Target, a penicillinase repressor from Eubacteriales: MVEHLTKSELAIMEVMWDQEDALTATEIIKVSGDKEWKNSSVHLLVNALLEKKFIEVVGFKKTTKNYARTFKPTMTREQYLTRKVLGHMQPEEKMNIYKKLLKEIDDPESLRDIKRNIDARLKVLANQ

Starting antibody Fv: VH: QVQLVQSGAEVKKPGSSVKVSCKASGGSFSSRPIHWVRQAPGQGLEWIGRINPRLGITNYNQKFKGRATITADKSTSTAYMELSSLRSEDTAVYYCARASNERPSNLLYWGQGTLVTVSS VL: QIQLTQSPSSLSASVGDRVTITCSASSSSIYFYWYQQKPGKAPKAWIYYTSNLQSGVPSRFSGSGSGTDYTLTISSLQPEDFATYYCQQRDFGSRTFGGGTKVEIK

Backbone model:
């Protein structure tokens, strides 16, 4: 089960998942552009994400007067979405979701990539 | 689509510096960091460092901190790696590399490599 | 600073063999990758996020692992698979490559 993220908290996570760098709250604001939150709320949202353990402190960066904490995600976006969508589903319900997701894919190359990954997964399971 | 083209091979004397360039085309230069990776003859890959052109953030492998300087010029879509106080063990092929625009942040795009030879 | 121990450093195998390459990290991270490199060429991205095949990678390749221990497996080695394979771990700010495993024809 995955703890609930508010819309604004998820929006910060989406920004952070898109970055290769650990960011300060000010840098999160800088790369966000026009988002659903006001800049003044970013520190409260960051503290909430820390408490929920979706982000963690990595280090510190010197500012003009003090040091600011730098943060990184604790999980990938894919790990989060997988847990959120599938976390409390029965096996047959999961299968229905998988089938519907495949129908959303119109690009044959993407389907071929998925097939390659399915085949690789099957080989792993056959050797256990 | 993203292409990384590096400057040509260089021969240097010990104690000097080298500056290798990496020009990006076919995509937004600032959307992903540019990484530098080297490979000495017959040896493995070694990450040197990177630059995030949008935020101006640089990070270095501690082995090269103090000798390597990575910069970017957004107006020419070009990244640079300068290595000072060269030694013979710095002889290597130097690559620039960049992740894809998608969130799987492996290094998908690689330059052709620049051979730097350090000899007396 | 992350350290990656990749083993073996080289191996010889015949076409059709099952090949397993291991990589152990000094600390855990959620971002683990594999690259293939042929002589005279730049590395190619091969596996991302531990187990996902990059586009165009044959399904005989697979990746697995968690925490600090990761493997790349080739279920039935083909002639085009003779190359050097590198693991890579990243965190926010840095990347580290393993020492590489050269896969040679027996």
């Amino acid at each position: 089960m995955v703890e609930h993220l508010t819309k604004s908290e998820l929006a910060i996570m989406e920004v952070m998942w898109d970055q290769e760098d650990a960011l300060t709250a000010t840098e999160i604001i800088k790369v966000s552009g026009d988002k659903e939150w006001k800049n003044s709320s970013v520190h409260l949202l960051v503290n909430a994400l820390l408490e929920k353990k979706f982000i963690e402190v990595v280090g510190f960066k010197k500012t003009t007067k003090n040091y600011a904490r730098t943060f990184k995600p604790t999980m990938t976006r894919e790990q989060y979405l997988t847990r959120k969508v599938l976390g409390h589903m029965q096996p047959e319900e999961k299968m229905n979701i998988y089938k519907k997701l495949l129908k959303e894919i119109d690009d044959p190359e993407s389907l071929r990539d998925i097939k390659r990954n399915i085949d690789a997964r099957l080989k792993v399971l056959a050797n256990q | 689509q993203v292409q990384l083209v590096q400057s040509g091979a260089e021969v240097k004397k010990p104690g000097s510096s080298v500056k290798v360039s990496c020009k990006a085309s076919g995509g937004s230069f600032s959307s992903r960091p540019i990484h530098w990776v080297r490979q000495a003859p017959g040896q493995g890959l070694e990450w040197i460092g990177r630059i995030n052109p949008r935020l101006g953030i640089t990070n270095y492998n501690q082995k090269f901190k103090g000798r390597a300087t990575i910069t970017a010029d957004k107006s020419t879509s070009t990244a640079y790696m300068e290595l000072s106080s060269l030694r013979s063990e710095d002889t290597a092929v130097y690559y620039c590399a960049r992740a894809s625009n998608e969130r799987p942040s492996n290094l998908l795009y690689w330059g052709q490599g620049t051979l730097v030879t350090v000899s007396s | 600073q992350i350290q990656l121990t990749q083993s073996p450093s080289s191996l010889s195998a015949s076409v059709g063999d099952r090949v397993t390459i291991t990589c152990s990290a000094s600390s855990s991270s959620i971002y683990f990758y594999w690259y293939q490199q042929k002589p005279g060429k730049a590395p190619k991205a091969w596996i991302y996020y531990t187990s996902n095949l990059q586009s165009g990678v044959p399904s005989r390749f697979s990746g697995s692992g968690s925490g600090t221990d990761y493997t790349l497996t080739i279920s039935s080695l083909q002639p085009e698979d003779f190359a050097t394979y590198y693991c890579q771990q990243r965190d926010f700010g840095s990347r580290t490559f393993g020492g590489g495993t050269k896969v040679e024809i027996k």

HC and LC mark the antibody's heavy and light chains, and unprefixed residues belong to the target. Numbering is sequential along each chain. All structures and binding effects here come from computer modelling, not measurement.

The site centres on an acidic stretch, Asp18 to Asp21, where loops from both antibody chains surround Glu20. The HC also reaches Val31, while the LC covers Lys72, Pro73, Thr76 and a helix bearing Asp113 to Ala120. The starting design is the current lead until a mutant improves on it.

## Mutant 1: LC I30T + LC F92S

LC Ile30 rests against Met75 and Thr76, and LC Phe92 spreads over Gln19 to Ala22, Lys72 and Pro73. The pair is predicted to be strongly deleterious. No reliable binding pose emerges, perhaps because small polar side chains cannot replace the lost nonpolar surface.

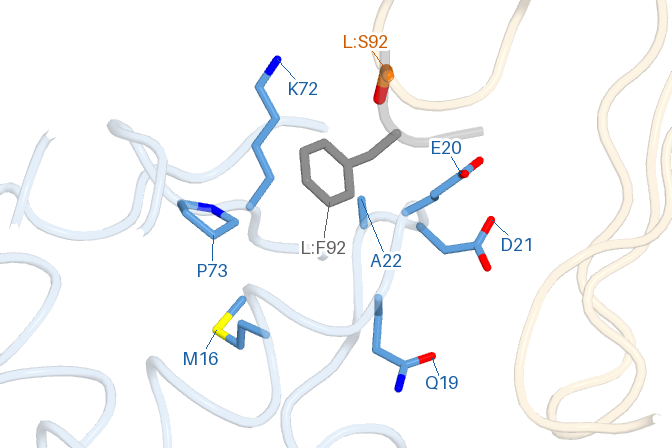
LC F92S near Gln19 to Ala22, Lys72 and Pro73, with the old side chain gray, the new one orange and target residues blue. The close-ups each come from a single predicted structure, whose polar contacts are dashed; a bond that most other predictions lack is treated as absent in the text.

## Mutant 2: HC L55Q + LC I30S

HC Leu55 lies against Lys30 and Val31, and LC Ile30 against Met75 and Thr76. The modelled interaction gets much weaker, and the antibody's placement becomes uncertain. Making both hydrophobic patches polar is a plausible cause.

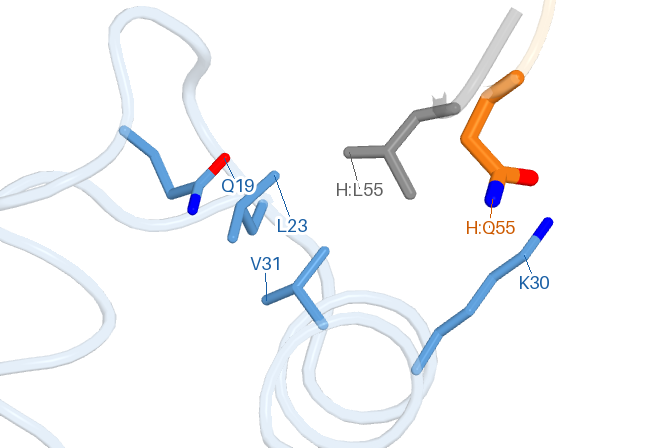
HC L55Q near Lys30 and Val31, with the mutant overlaid on the lead's pose.

## Mutant 3: HC I57F + LC F92L

HC Ile57 touches Asp21, part of the surface that LC Phe92 also covers. Predicted binding falls sharply, with no dependable pose. Both replacements are hydrophobic, so shape probably matters at one or both positions.

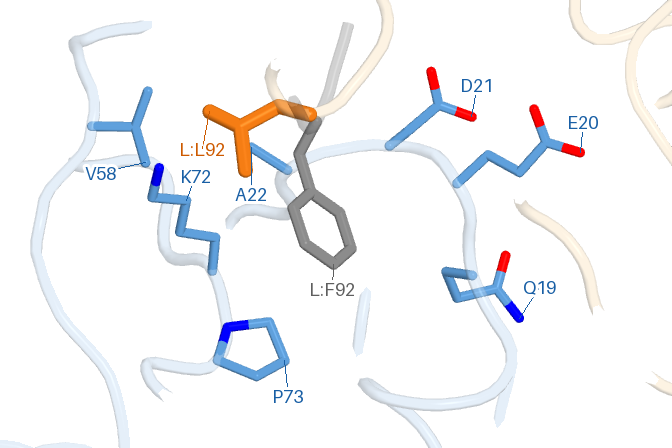
LC F92L near Glu20, Asp21, Lys72 and Pro73, overlaid on the lead's pose.

## Mutant 4: HC R103W + LC S55N

HC Arg103 sits near the like-charged Arg77, and LC Ser55 hydrogen-bonds to Asp113. These mutations are predicted to be strongly deleterious, leaving no trustworthy pose. Any relief of repulsion may be outweighed by tryptophan's bulk or by the change facing Asp113.

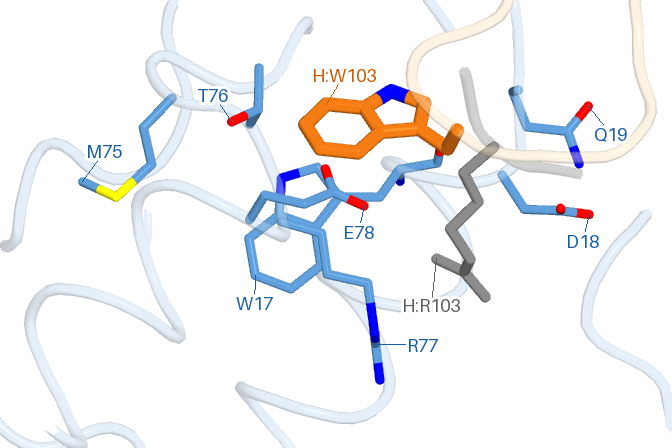
HC R103W near Trp17, Asp18 and Arg77, overlaid on the lead's pose.

## Mutant 5: HC H35K + LC L53D

HC His35 hydrogen-bonds to Glu20. LC Leu53 nestles against Arg116, Asn117 and Ala120, its backbone bonding to Asn117. The modelled interaction gets weaker. HC Lys35 forms a salt bridge with Glu20, but LC Asp53 has no lasting contact, and neighbouring links to the helix disappear. The new charge pair apparently cannot offset the lost packing.

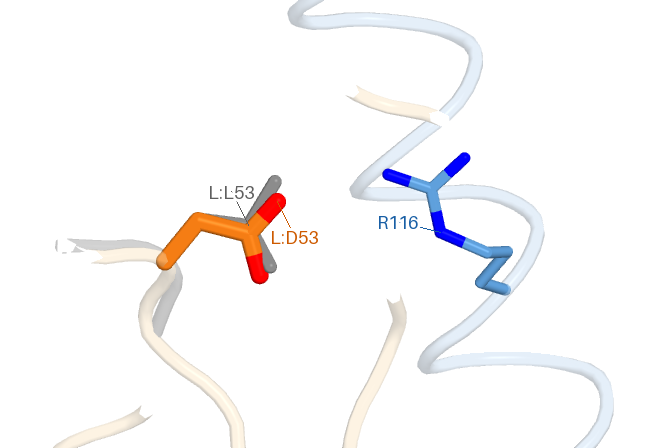
LC L53D near Arg116, with the lead overlaid on the mutant's pose.

## Mutant 6: LC L53F + LC F92T

LC Leu53 meets the helix around Asn117, while LC Phe92 spans the Glu20 loop, Lys72 and Pro73. The predicted effect is strongly deleterious, and no pose is convincing. Losing the ring of LC Phe92 is a recurring suspect, though crowding at the helix could contribute.

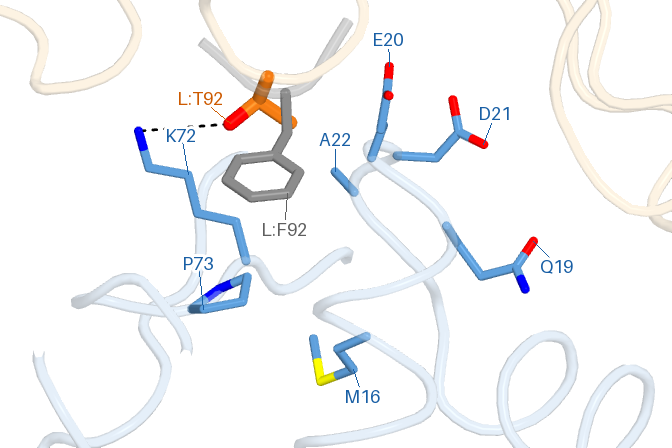
LC F92T near Gln19 to Ala22, Lys72 and Pro73.

## Mutant 7: HC H35Y + LC S51Y

HC His35 bonds to Glu20, whereas LC Ser51 only grazes Asn117. This combination is predicted to be neutral and is not kept. Each tyrosine repeats its predecessor's contact, which probably explains the result, although LC Ser55 loses its bond to Asp113.

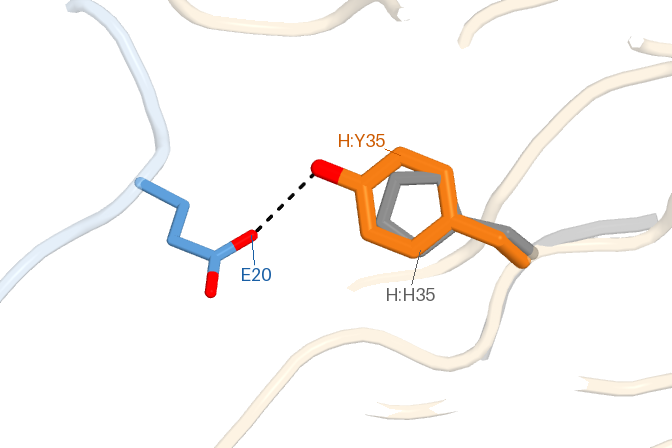
HC H35Y beside Glu20.

## Mutant 8: LC R90F

LC Arg90, in CDR-L3, merely brushes Gln19 and Glu20. The modelled interaction gets stronger, and this mutant becomes the current lead. LC Phe90 packs against Glu20, and LC Ser62 reaches Ala120, while the bond from LC Ser55 to Asp113 is lost. Glu20 already has charged partners, so a snug wall may serve it better than another arginine.

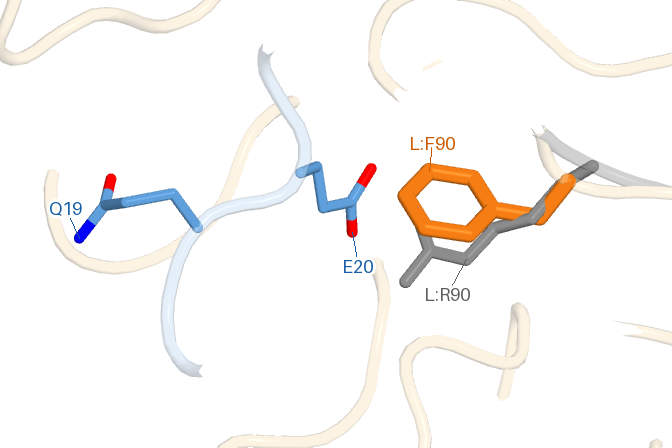
LC R90F beside Gln19 and Glu20.

## Mutant 9: HC R32Q + LC F90N

HC Arg32 holds Asp18 through a salt bridge and a bond to its backbone, and LC Phe90 flanks Glu20. Replacing both is predicted to be strongly deleterious. LC Asn90 hydrogen-bonds to Glu20, but HC Gln32 releases Asp18, and HC Pro33 and HC His35 lose their Glu20 contacts. New hydrogen bonds seem a poor exchange for charge pairing and packing.

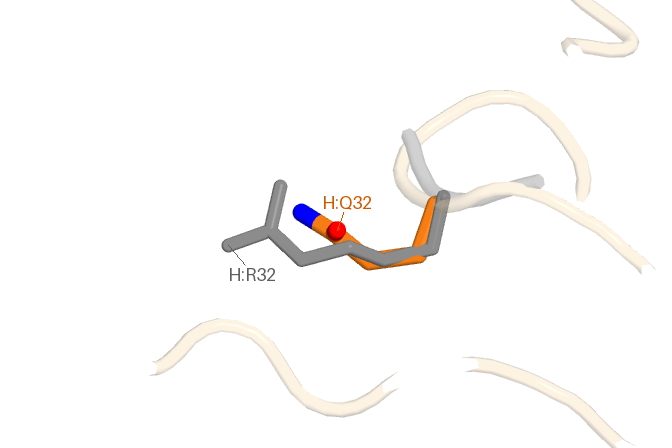
HC R32Q, with the lead overlaid on the mutant's pose and no target residue close enough to draw.

## Mutant 10: HC H35Y + HC R103N

HC His35 bonds to Glu20. In the current lead, HC Arg103 forms salt bridges with Glu14 and Asp18 and lies against Trp17 and the positive Arg77. The pair is predicted to be beneficial and joins LC R90F in the current lead. HC Tyr35 keeps the Glu20 bond, HC Asn103 has no stable contact, and HC Arg32 gains a salt bridge to Glu20. Removing a charge beside Arg77 may help, but neither mutation is tested alone.

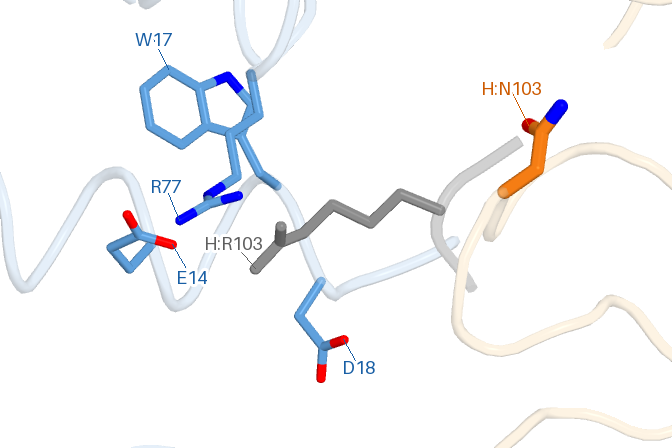
HC R103N near Glu14, Trp17, Asp18 and Arg77.

## Mutant 11: HC P33N + LC Q54E

HC Pro33 presses on Glu20, and LC Gln54 skims Asp113. The modelled interaction weakens. HC Asn33 retains the packing and bonds to Glu20 and Asp21, while LC Glu54 grazes Arg116. However, HC Arg32 and LC Arg95 lose their salt bridges to Glu20, possibly the greater cost.

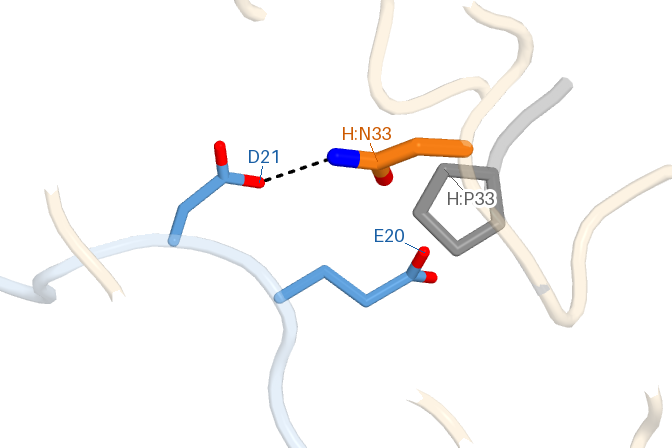
HC P33N beside Glu20 and Asp21.

## Mutant 12: HC P33N + LC I30D

HC Pro33 contacts Glu20, and LC Ile30 now rests on Thr76. The predicted effect is deleterious. HC Asn33 again bonds to Glu20 and Asp21, and LC Asp30 trades Thr76 packing for a hydrogen bond to Gln79. That trade, or the lost bridge from HC Arg32 to Glu20, could contribute.

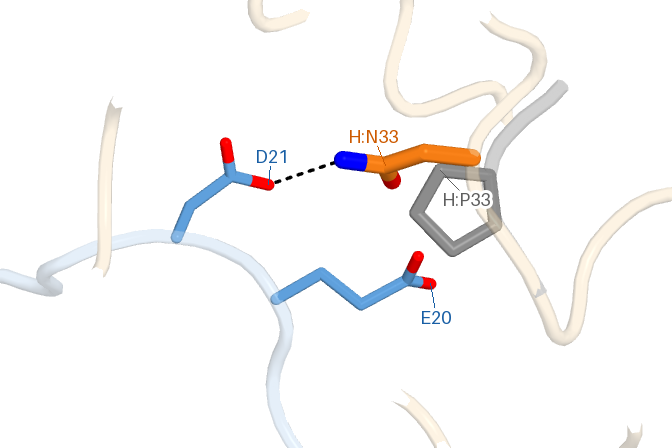
HC P33N with Glu20 and Asp21.

## Mutant 13: HC R54Y + HC N103R

HC Arg54 leans on Val31 and bonds to its backbone, while HC Asn103 has no regular partner. The modelled interaction gets far weaker. Neither new residue holds the target, and contacts including that of HC Asn52 with Asp21 disappear. Losing the grip on Val31 probably matters, but cannot be separated from the return of HC Arg103.

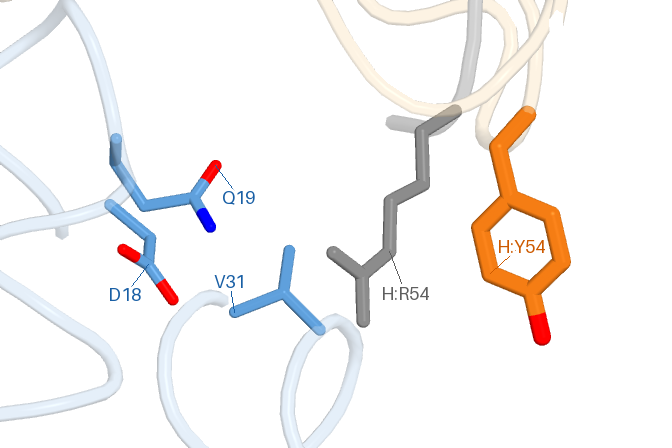
HC R54Y near Asp18, Gln19 and Val31.

## Mutant 14: HC P33N + HC E102S

HC Pro33 sits against Glu20, and HC Glu102 makes no persistent contact. The change is predicted to be neutral, so the current lead stays. HC Asn33 bonds as before, and HC Ser102 brushes Glu78. New bonds from LC Ser55 and LC Gly56 to Asp113 may balance lost salt bridges to Asp18 and Glu20, as might removing a negative charge near an acidic surface.

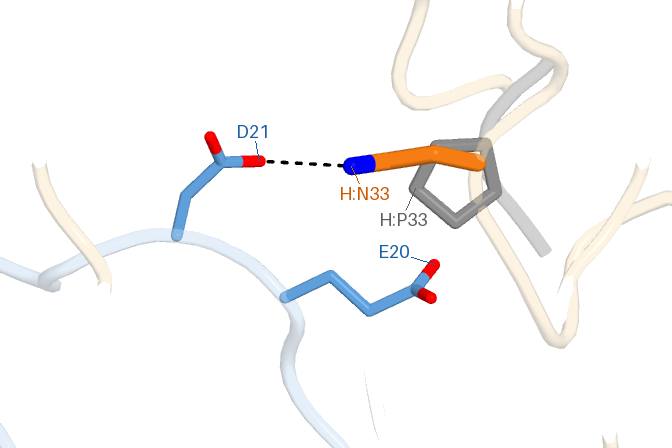
HC P33N next to Glu20 and Asp21.

## Mutant 15: HC P33N

HC Pro33, packed against Glu20, is now replaced alone. The mutation is predicted to be deleterious. Despite the asparagine's bonds to Glu20 and Asp21, HC Asn52 loses Asp21, LC Phe92 loses Glu20 and LC Ile30 loses Thr76. Proline restricts the backbone and may keep the interface in register, since every asparagine mutant here sheds contacts elsewhere.

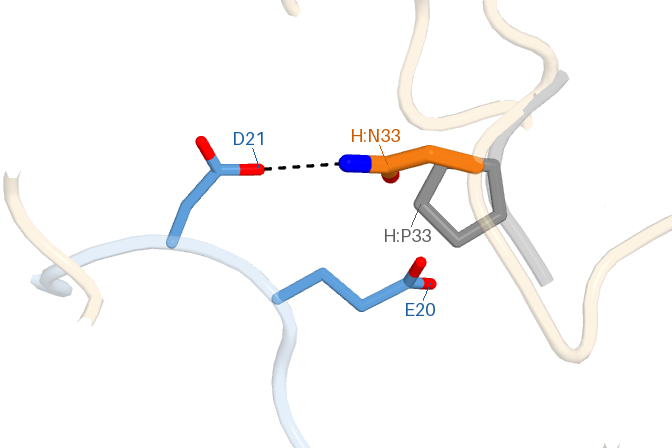
HC P33N near Glu20 and Asp21.

## Mutant 16: LC Q54E

LC Gln54 makes only glancing contact with Asp113. The modelled interaction is essentially unchanged, and the mutation is not kept. LC Glu54 finds no steady partner, and LC Ile30 slips off Thr76. This position seems peripheral, which points to HC P33N as the liability in mutant 11.

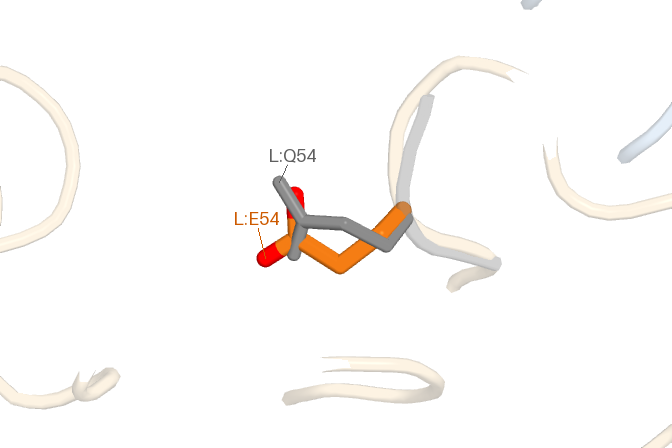
LC Q54E, with no target residue close enough to draw.

## Mutant 17: LC I30Q + LC S51R

LC Ile30 lies on Thr76, and LC Ser51 just reaches Asn117. Together the mutations are predicted to be strongly deleterious. LC Gln30 only skims Lys72 to Thr76, LC Arg51 still barely meets Asn117, and HC Arg32 loses its bond to the Asp18 backbone. Looser packing may contribute, but the contacts do not fully explain so large a drop.

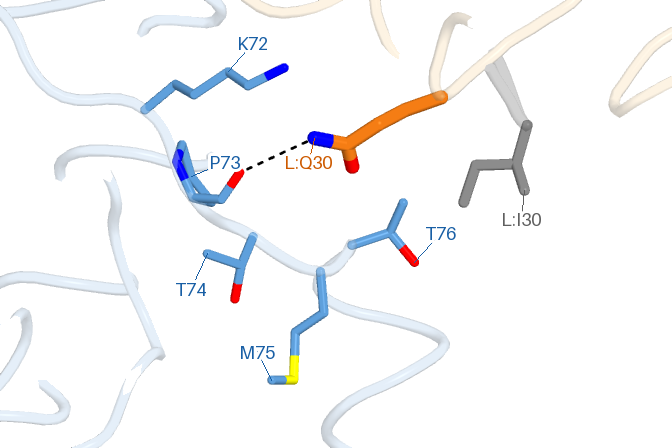
LC I30Q near Lys72 to Thr76, with the lead overlaid on the mutant's pose.

## The final design and what the target wants

The best design is mutant 10, carrying HC H35Y + HC R103N + LC R90F, and its modelled interaction is far stronger than that of the starting design.

Final sequence: VH: QVQLVQSGAEVKKPGSSVKVSCKASGGSFSSRPIYWVRQAPGQGLEWIGRINPRLGITNYNQKFKGRATITADKSTSTAYMELSSLRSEDTAVYYCARASNENPSNLLYWGQGTLVTVSS VL: QIQLTQSPSSLSASVGDRVTITCSASSSSIYFYWYQQKPGKAPKAWIYYTSNLQSGVPSRFSGSGSGTDYTLTISSLQPEDFATYYCQQFDFGSRTFGGGTKVEIK

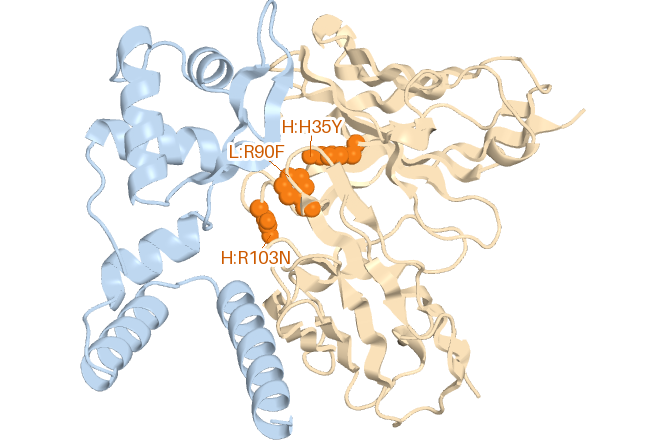
The final complex, with the target pale blue, the antibody pale orange and mutated side chains as orange spheres.

The predictions favor surrounding the acidic stretch with both charge and close packing. HC Arg32, HC Arg50 and LC Arg95 supply salt bridges, while HC Tyr35, HC Asn52 and the LC Gly93 backbone supply hydrogen bonds. Rigid HC Pro33 and aromatic LC Phe90 and LC Phe92 enclose Glu20.

Farther out, they favor aliphatic side chains, with LC Ile30 on Thr76, LC Leu53 on the helix and HC Leu55 on Val31, where HC Arg54 adds a bond to the backbone. A modest, neutral residue appears to suit HC position 103. Most of these preferences rest on paired mutations and remain tentative.

The predictions argue against making the hydrophobic contacts polar, removing the ring of LC Phe92, or adding hydrogen bonds at the expense of established packing and salt bridges.